The target is a subunit of the transport protein particle complex from Hamiltosporidium, or possibly one domain of that subunit.

Target sequence: MCGYLQQILESKGDCEKKLEALGKDIGMKFLEIYEIRRLNKIVDILESITYTFLPKIYTSNRYVEKSKDFENVFLIIEDTPFFGKYISAPKRCEGFCADSITGGIISVVLTSFGYKNTVTACLSPSKNILTKVVYVIKINTEDLQREKRYN

The starting design was a 71-residue minibinder with two helices.

Starting sequence: GELSKEELQKLLNEERIEEIKEYLEEIGKPAFKLEKVMYGDPLSKKGPKEIDEYFDQMEDILQKILALPTN

The predicted pose of the binder on its target:
């Protein structure tokens, strides 16, 4: 019994990594077909991902936020996630998120602009009953500092 | 009128984008089933075999996406 429960918990993390990898492959293929306009600043790139690129894949209401605490952390919030839209999220931003596929798409697009990054997809409860996904985007600080130095 | 080479390529790219969107909707089905397994009671839920089957389905669809022509 204990081994089964531990196996299930480890499986959730492994499954999210596999979904992220699927998303990266999808994003790479999409980039082979769709030419994204050249952009130089991280904020412009994130806005392009949020308001131009992702809507070509599926419709949702999205917005971008900067972290209050960390200069290299950004959030994309998605009100009607494609993969998890029918799941009632837990009360905490914990557990499995199939929208890790979208996280992989976001990550590979950022990488294509030269920004090393990690993107973590989390289901987040809201004040309403609707479930949101928050994509926590950590950008490599050296890449950000390089941008500022040339401007 | 006639379409330029560039205009024809743009139309083909738009068709490929629509095909990717359709395949993503197909991926959504096994992905949703996987999510239901992960949020259910672990003692009463489907086992590792069903999880593997859902990923096999998603991988099959991914191969169709990867096979789409590019220029």
């Amino acid at each position: 019994m204990c081994g089964y429960l531990q196996q299930i918990l480890e499986s959730k993390g492994d499954c999210e990594k596999k979904l992220e990898a699927l998303g990266k492959d999808i994003g790479m293929k999409f980039l082979e077909i769709y030419e994204i306009r050249r952009l130089n600043k991280i904020v412009d790139i994130l806005e392009s991902i949020t308001y131009t690129f992702l809507p070509k894949i599926y419709t949702s209401n999205r917005y971008v936020e900067k972290s209050k605490d960390f200069e290299n952390v950004f959030l994309i919030i998605e009100d009607t996630p494609f993969f998890g839209k029918y799941i009632s999220a837990p009360k905490r931003c914990e557990g499995f998120c199939a929208d890790s596929i979208t996280g992989g798409i976001i990550s590979v697009v950022l990488t294509s602009f030269g920004y090393k990054n990690t993107v973590t997809a989390c289901l987040s409860p809201s004040k309403n009953i609707l479930t949101k996904v928050v994509y926590v985007i950590k950008i490599n600080t050296e890449d950000l500092q390089r941008e500022k130095r040339y401007n | 009128g006639e379409l330029s080479k560039e205009e024809l390529q743009k139309l083909l790219n738009e068709e490929r984008i629509e095909e990717i969107k359709e395949y993503l909707e197909e991926i959504g089905k096994p992905a949703f089933k996987l999510e239901k397994v992960m949020y259910g009671d672990p003692l009463s839920k489907k086992g590792p075999k069903e999880i593997d089957e859902y990923f096999d389905q998603m991988e099959d669809i991914l191969q169709k996406i990867l096979a789409l022509p590019t220029n």

The site combined a largely hydrophobic helical surface, including the target's L19, L22, I26, F30 and I33, with loops carrying its F82, Y86 and F96. Charged target residues such as K18, D25 and K29 lay alongside. Every structure here was predicted, and each verdict on binding was computed from those structures rather than measured. Each variant was made from the running best and compared with it, and all swaps refer to binder residues.

## Variant 1: positions 21, 25 and 66

With K21→E, E25→M and L66→V, predicted affinity decreased sharply. In the first helix, residue 21 moved from the target's I57 to K56, while residue 25 stayed against the target's F82. In the second, valine kept the backbone hydrogen bond to the target's K29. Elsewhere, the binder's E35 lost its hydrogen bond to the backbone of target A98. No single swap could be blamed, and all three were dropped.

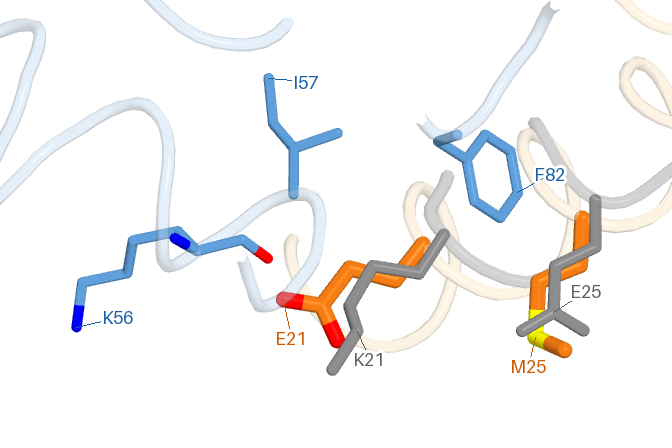
K21→E and E25→M near the target's K56, I57 and F82, with old side chains in gray, new ones in orange and target residues in blue. Dashes in these pictures mark polar contacts in a single prediction; the discussion ignores those that don't recur across predictions.

## Variant 2: position 62

L62→F underperformed in silico by a wide margin. The leucine, in the second helix, had rested on the target's L22 and D25, and phenylalanine reached I26 as well. However, the binder's M38 lost its backbone hydrogen bond to the target's K12. The larger, rigid ring may have disturbed how the binder sat, so leucine stayed.

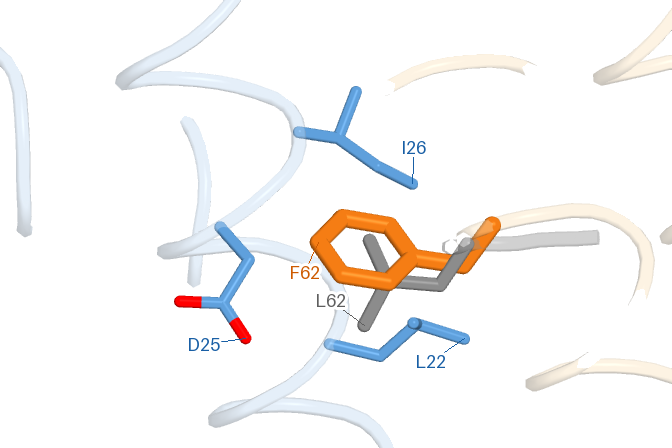
L62→F beside the target's L22, D25 and I26.

## Variant 3: position 59

E59→D left predicted affinity about the same. Both acids only grazed the target's L22 from the second helix, so shortening the side chain probably had little to disrupt. The starting design remained the running best.

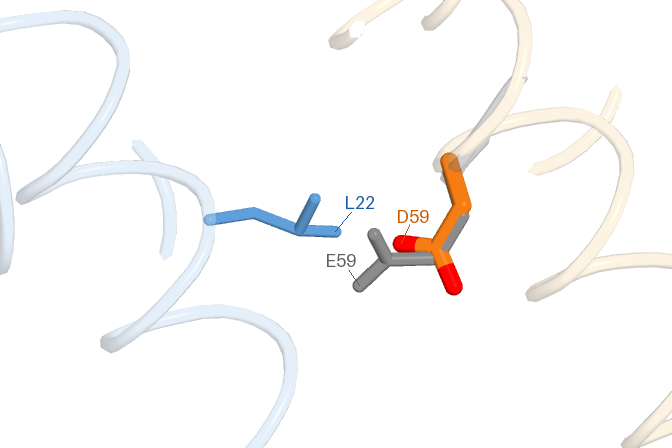
E59→D near the target's L22.

## Variant 4: position 68

Predicted affinity was lower with L68→Q, in the binder's tail. Glutamine kept the backbone hydrogen bond to the target's K29, but contacts around the target's I33 shifted. The binder's N71 gained a hydrogen bond to its backbone, while N13 lost one and T70 lost its packing there. A polar side chain may have seated the tail less well, and the swap was discarded.

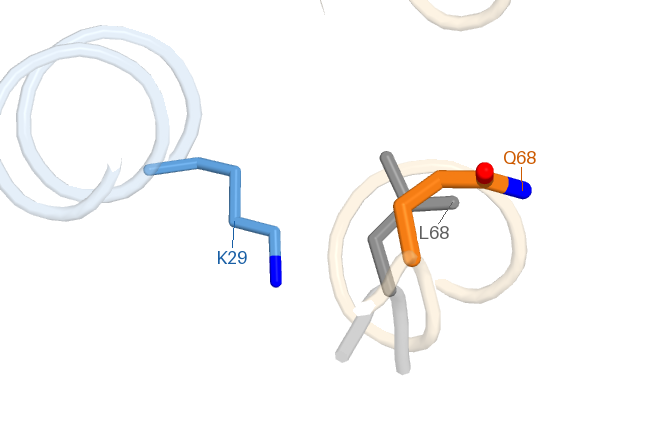
L68→Q next to the target's K29.

## Variant 5: positions 25, 51 and 68

The combination of E25→R, I51→Y and L68→I gave a much lower predicted affinity. Arginine lay against the target's Y86 instead of F82. Tyrosine, in the second helix, settled on the target's C15, which isoleucine had only brushed, and residue 68 kept its backbone bond to target K29. Meanwhile, the binder's L34 left the target's F96, and its E35 left target A98. That rearrangement may have been costly, but its cause was not isolated. None of the swaps was kept.

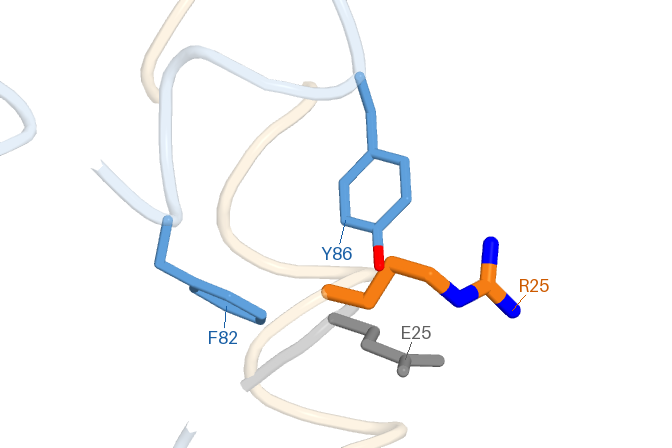
E25→R with the target's F82 and Y86.

## Variant 6: position 35

E35→A made little difference to predicted affinity. The glutamate, in the first helix, had touched the target's I87, F96 and A98 and hydrogen bonded to the A98 backbone, but it also sat near the like charge of target D99. Alanine kept only the I87 contact. Relief from repulsion may have offset the lost contacts, and the running best stood.

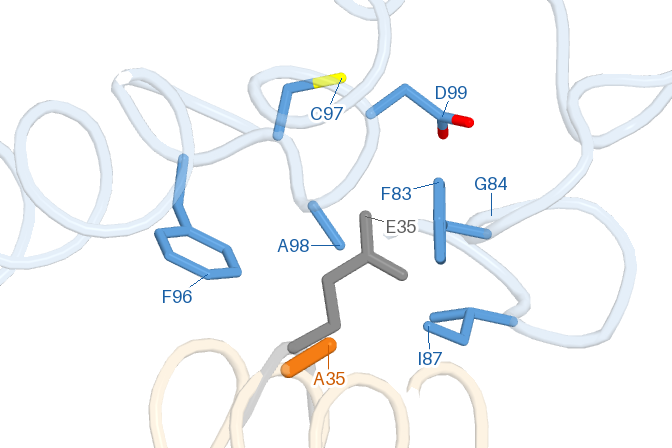
E35→A among target residues including I87, F96, A98 and D99.

## Variant 7: position 68

L68→E underperformed in silico. The backbone hydrogen bond to the target's K29 disappeared, and the new acid sat close to the target's E32, where repulsion would be expected. The binder's T70 also came away from target K29 and I33. Since neutral glutamine had fared poorly too, losing the hydrophobic side chain may have mattered as well as adding charge. Leucine was retained.

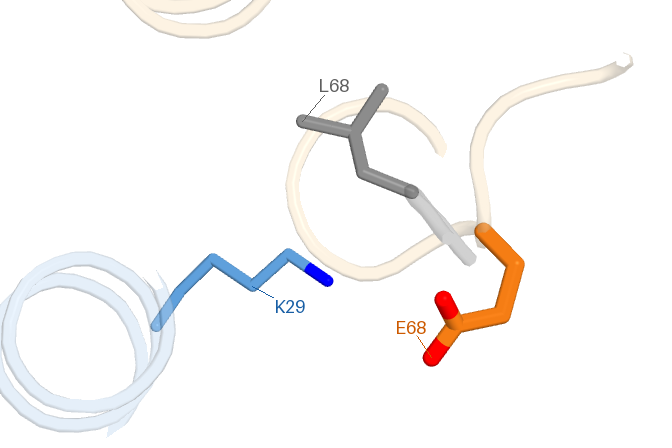
L68→E beside the target's K29.

## Variant 8: position 35

With E35→Q, predicted affinity was essentially unchanged. Glutamine preserved the packing on the target's I87, F96 and A98 and the hydrogen bond to A98, while removing the negative charge near D99. That brought no clear benefit, so the simplest reading of both swaps at 35 was that neither the charge nor those contacts counted for much. Glutamate stayed.

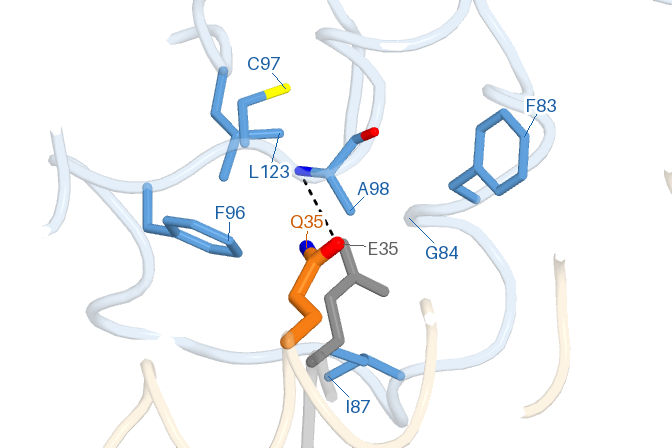
E35→Q among target residues including I87, F96 and A98.

## Variant 9: position 32

Predicted affinity increased with F32→K. Like phenylalanine, lysine reached from the first helix to the target's Y86 and I87, a role its long hydrocarbon stem can fill. Elsewhere, the binder's Y39 gained contact with target A89 and its D41 hydrogen bonded to target Y4, while M38 lost its backbone bond to target K12. The local contacts did not explain the gain, though a flexible side chain may have let the binder settle differently. This variant became the running best.

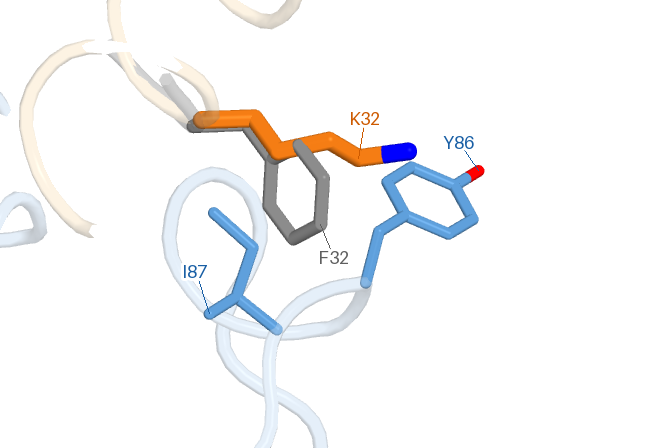
F32→K against the target's Y86 and I87.

## Variant 10: positions 13, 24 and 28

Together, N13→Q, L24→A and G28→A, all in the first helix, outperformed the running best in silico. Glutamine kept the hydrogen bond to the backbone of the target's I33 and packed on Y34 instead of I33. Alanine 24 gave up leucine's packing on target I26 and I57. Alanine 28, however, nestled against the target's F82 and F83, where glycine had only skimmed F83.

Nearby, the binder's A31 met target F83, I27 met target L22, and K32 hydrogen bonded to the backbone of target F82. Less bulk at 24 and a helix-favoring methyl group at 28 may have allowed a closer fit, though no swap could be credited alone. All three were carried forward.

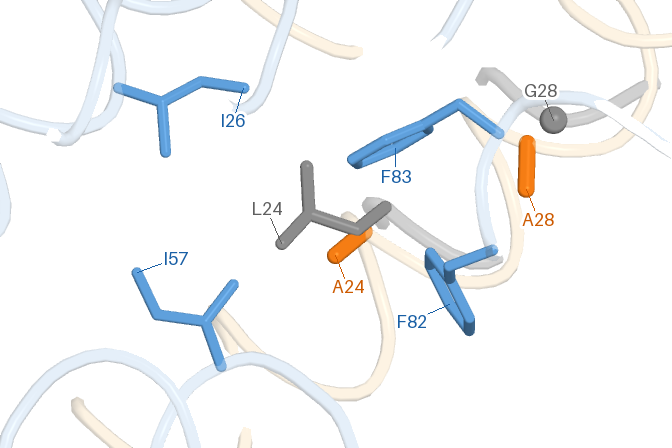
L24→A and G28→A with the target's I26, I57, F82 and F83.

## Variant 11: positions 13, 32 and 55

Predicted affinity decreased with Q13→M, K32→L and F55→D. Methionine touched the target's I33 and Y34 but lost the hydrogen bond to I33. Leucine lay on the target's F83 and I87, without lysine's hydrogen bonds to the backbone of F82 and F83. In the second helix, aspartate traded phenylalanine's packing on target C15, K18 and L19 for a salt bridge with K18. An exposed salt bridge often compensates poorly for buried hydrophobic surface, but any of the swaps could have been responsible. All were set aside.

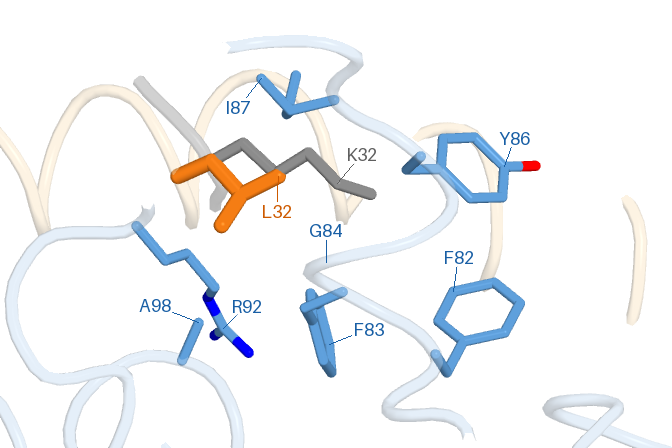
K32→L among target residues including F82, F83, G84 and I87.

## Variant 12: positions 20, 32 and 65

I20→L, K32→P and I65→H lowered predicted affinity greatly. Previously, I20 had rested on the target's F30, K32 had bonded to the target backbone at F82 and F83, and I65 had covered target I26 and K29. The new complex could not be placed reliably, so its contacts were unknown. Proline was a natural suspect because it disrupts helices, but the other swaps could not be cleared. The running best was unchanged.

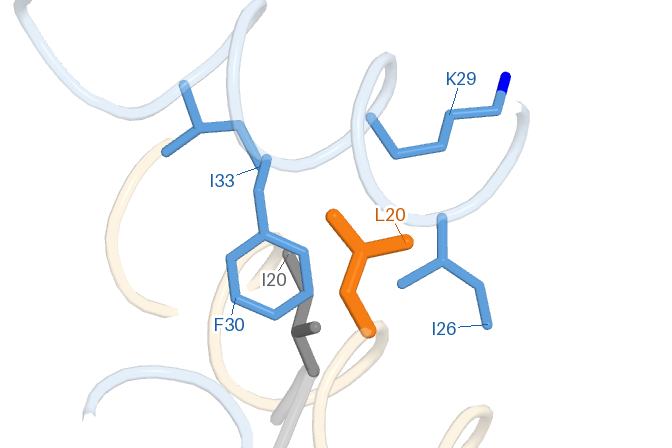
I20→L with the target's I26, K29, F30 and I33.

## Variant 13: position 17

I17→L performed about as well as the running best in silico. Leucine kept this first-helix position against the target's F30 and Y34 and also reached I33. The added contact brought no evident advantage, and isoleucine stayed.

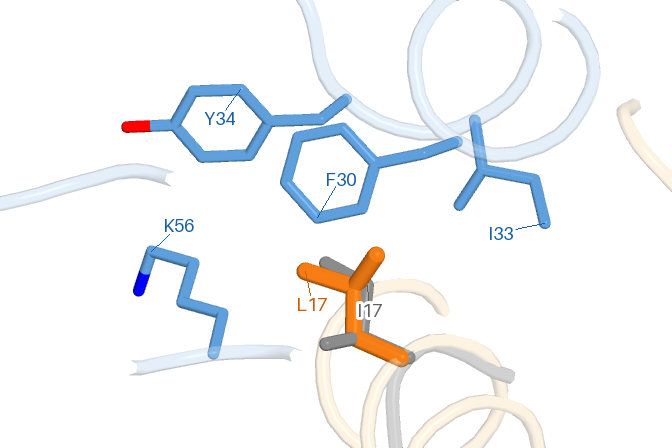
I17→L near the target's F30, I33, Y34 and K56.

## Variant 14: position 17

Predicted affinity held roughly level with I17→V. The smaller valine still met the target's F30 and Y34, and also touched K56. This aromatic patch seemed to accept aliphatic side chains of several shapes. The swap was not adopted.

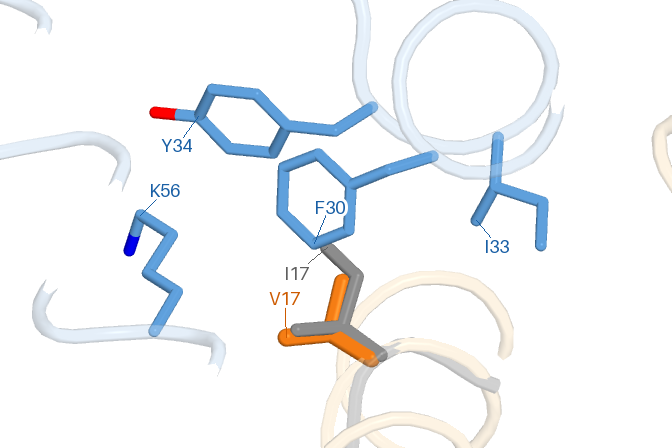
I17→V near the target's F30, I33, Y34 and K56.

## Variant 15: position 16

R16→Q had no clear effect on predicted affinity. Both side chains lay against the target's I33 from the first helix, which suggested that the positive charge was dispensable. The binder's K32 lost its backbone bond to target F83 without an evident penalty. Arginine remained.

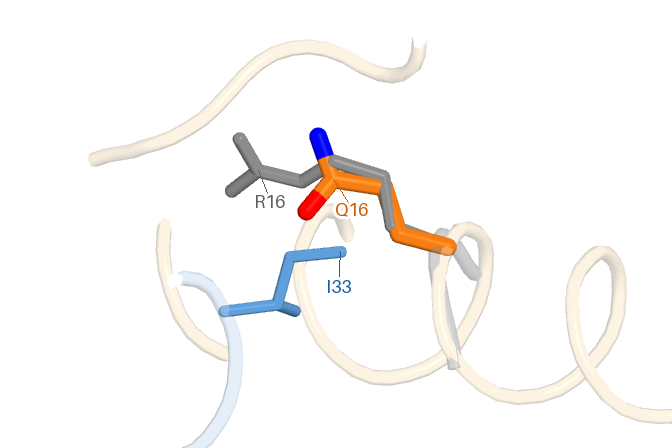
R16→Q against the target's I33.

## Variant 16: position 28

A28→M underperformed in silico. Alanine had sat against the target's F82 and F83, whereas methionine reached to Y58 and I101. New hydrogen bonds joined the binder's K21 to target T59 and A24 to target Y58, but E25 left target F82, and I27 left target L22 and F83. The longer side chain probably forced a less favorable fit, and alanine was kept.

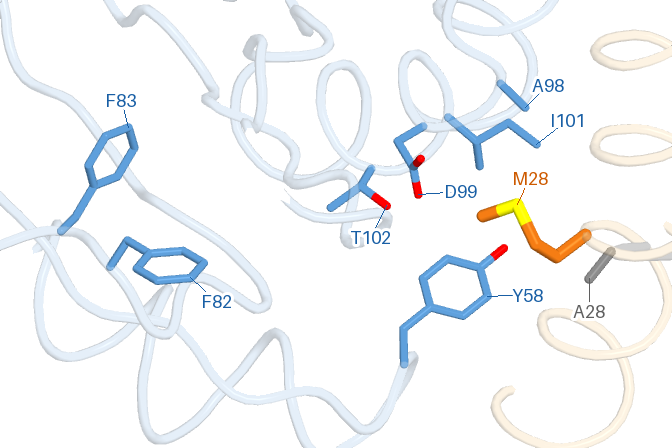
A28→M among target residues including Y58, F82, F83 and I101.

## What the predictions favor

The best design overall was variant 10, carrying N13→Q, L24→A, G28→A and F32→K. Its predicted affinity was far higher than that of the starting design, and its interface was modelled with confidence.

Final sequence: GELSKEELQKLLQEERIEEIKEYAEEIAKPAKKLEKVMYGDPLSKKGPKEIDEYFDQMEDILQKILALPTN

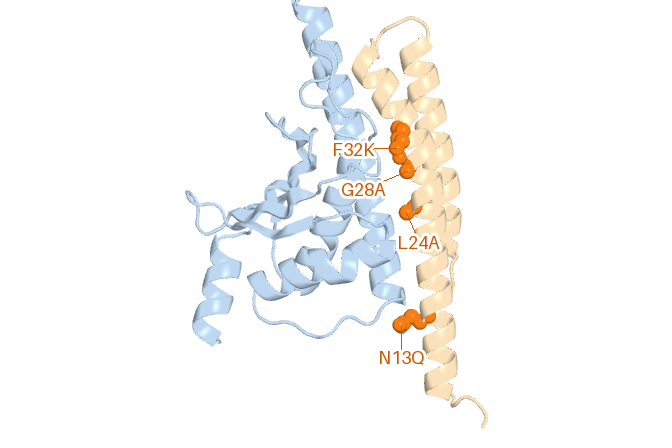
The final complex, with the target in pale blue, the binder in pale orange and the side chains that differ from the start as orange spheres.

The predictions favored a first helix lying close to the target's F82 and F83, with small residues at binder positions 24, 28 and 31, although only 28 was varied alone. At 32 they preferred lysine to phenylalanine, and in the final model it bonded to the target's loop backbone. Glutamine at 13 supplied a hydrogen bond to the target's I33.

Hydrophobic binder residues carried much of the remaining interface. I17 and I20 met the target's F30, while L34, M38, F55, M58 and I65 covered the stretch from target C15 to I26. Most were never varied alone, so their importance was inferred from contacts. Leucine was favored at 62 and 68, while positions 16, 17, 35 and 59 tolerated the swaps tried.

The predictions argued against methionine at 28, an aromatic ring at 62, and polar or acidic side chains at 68. Proline at 32 and aspartate at 55 also looked risky, though each appeared only alongside other swaps.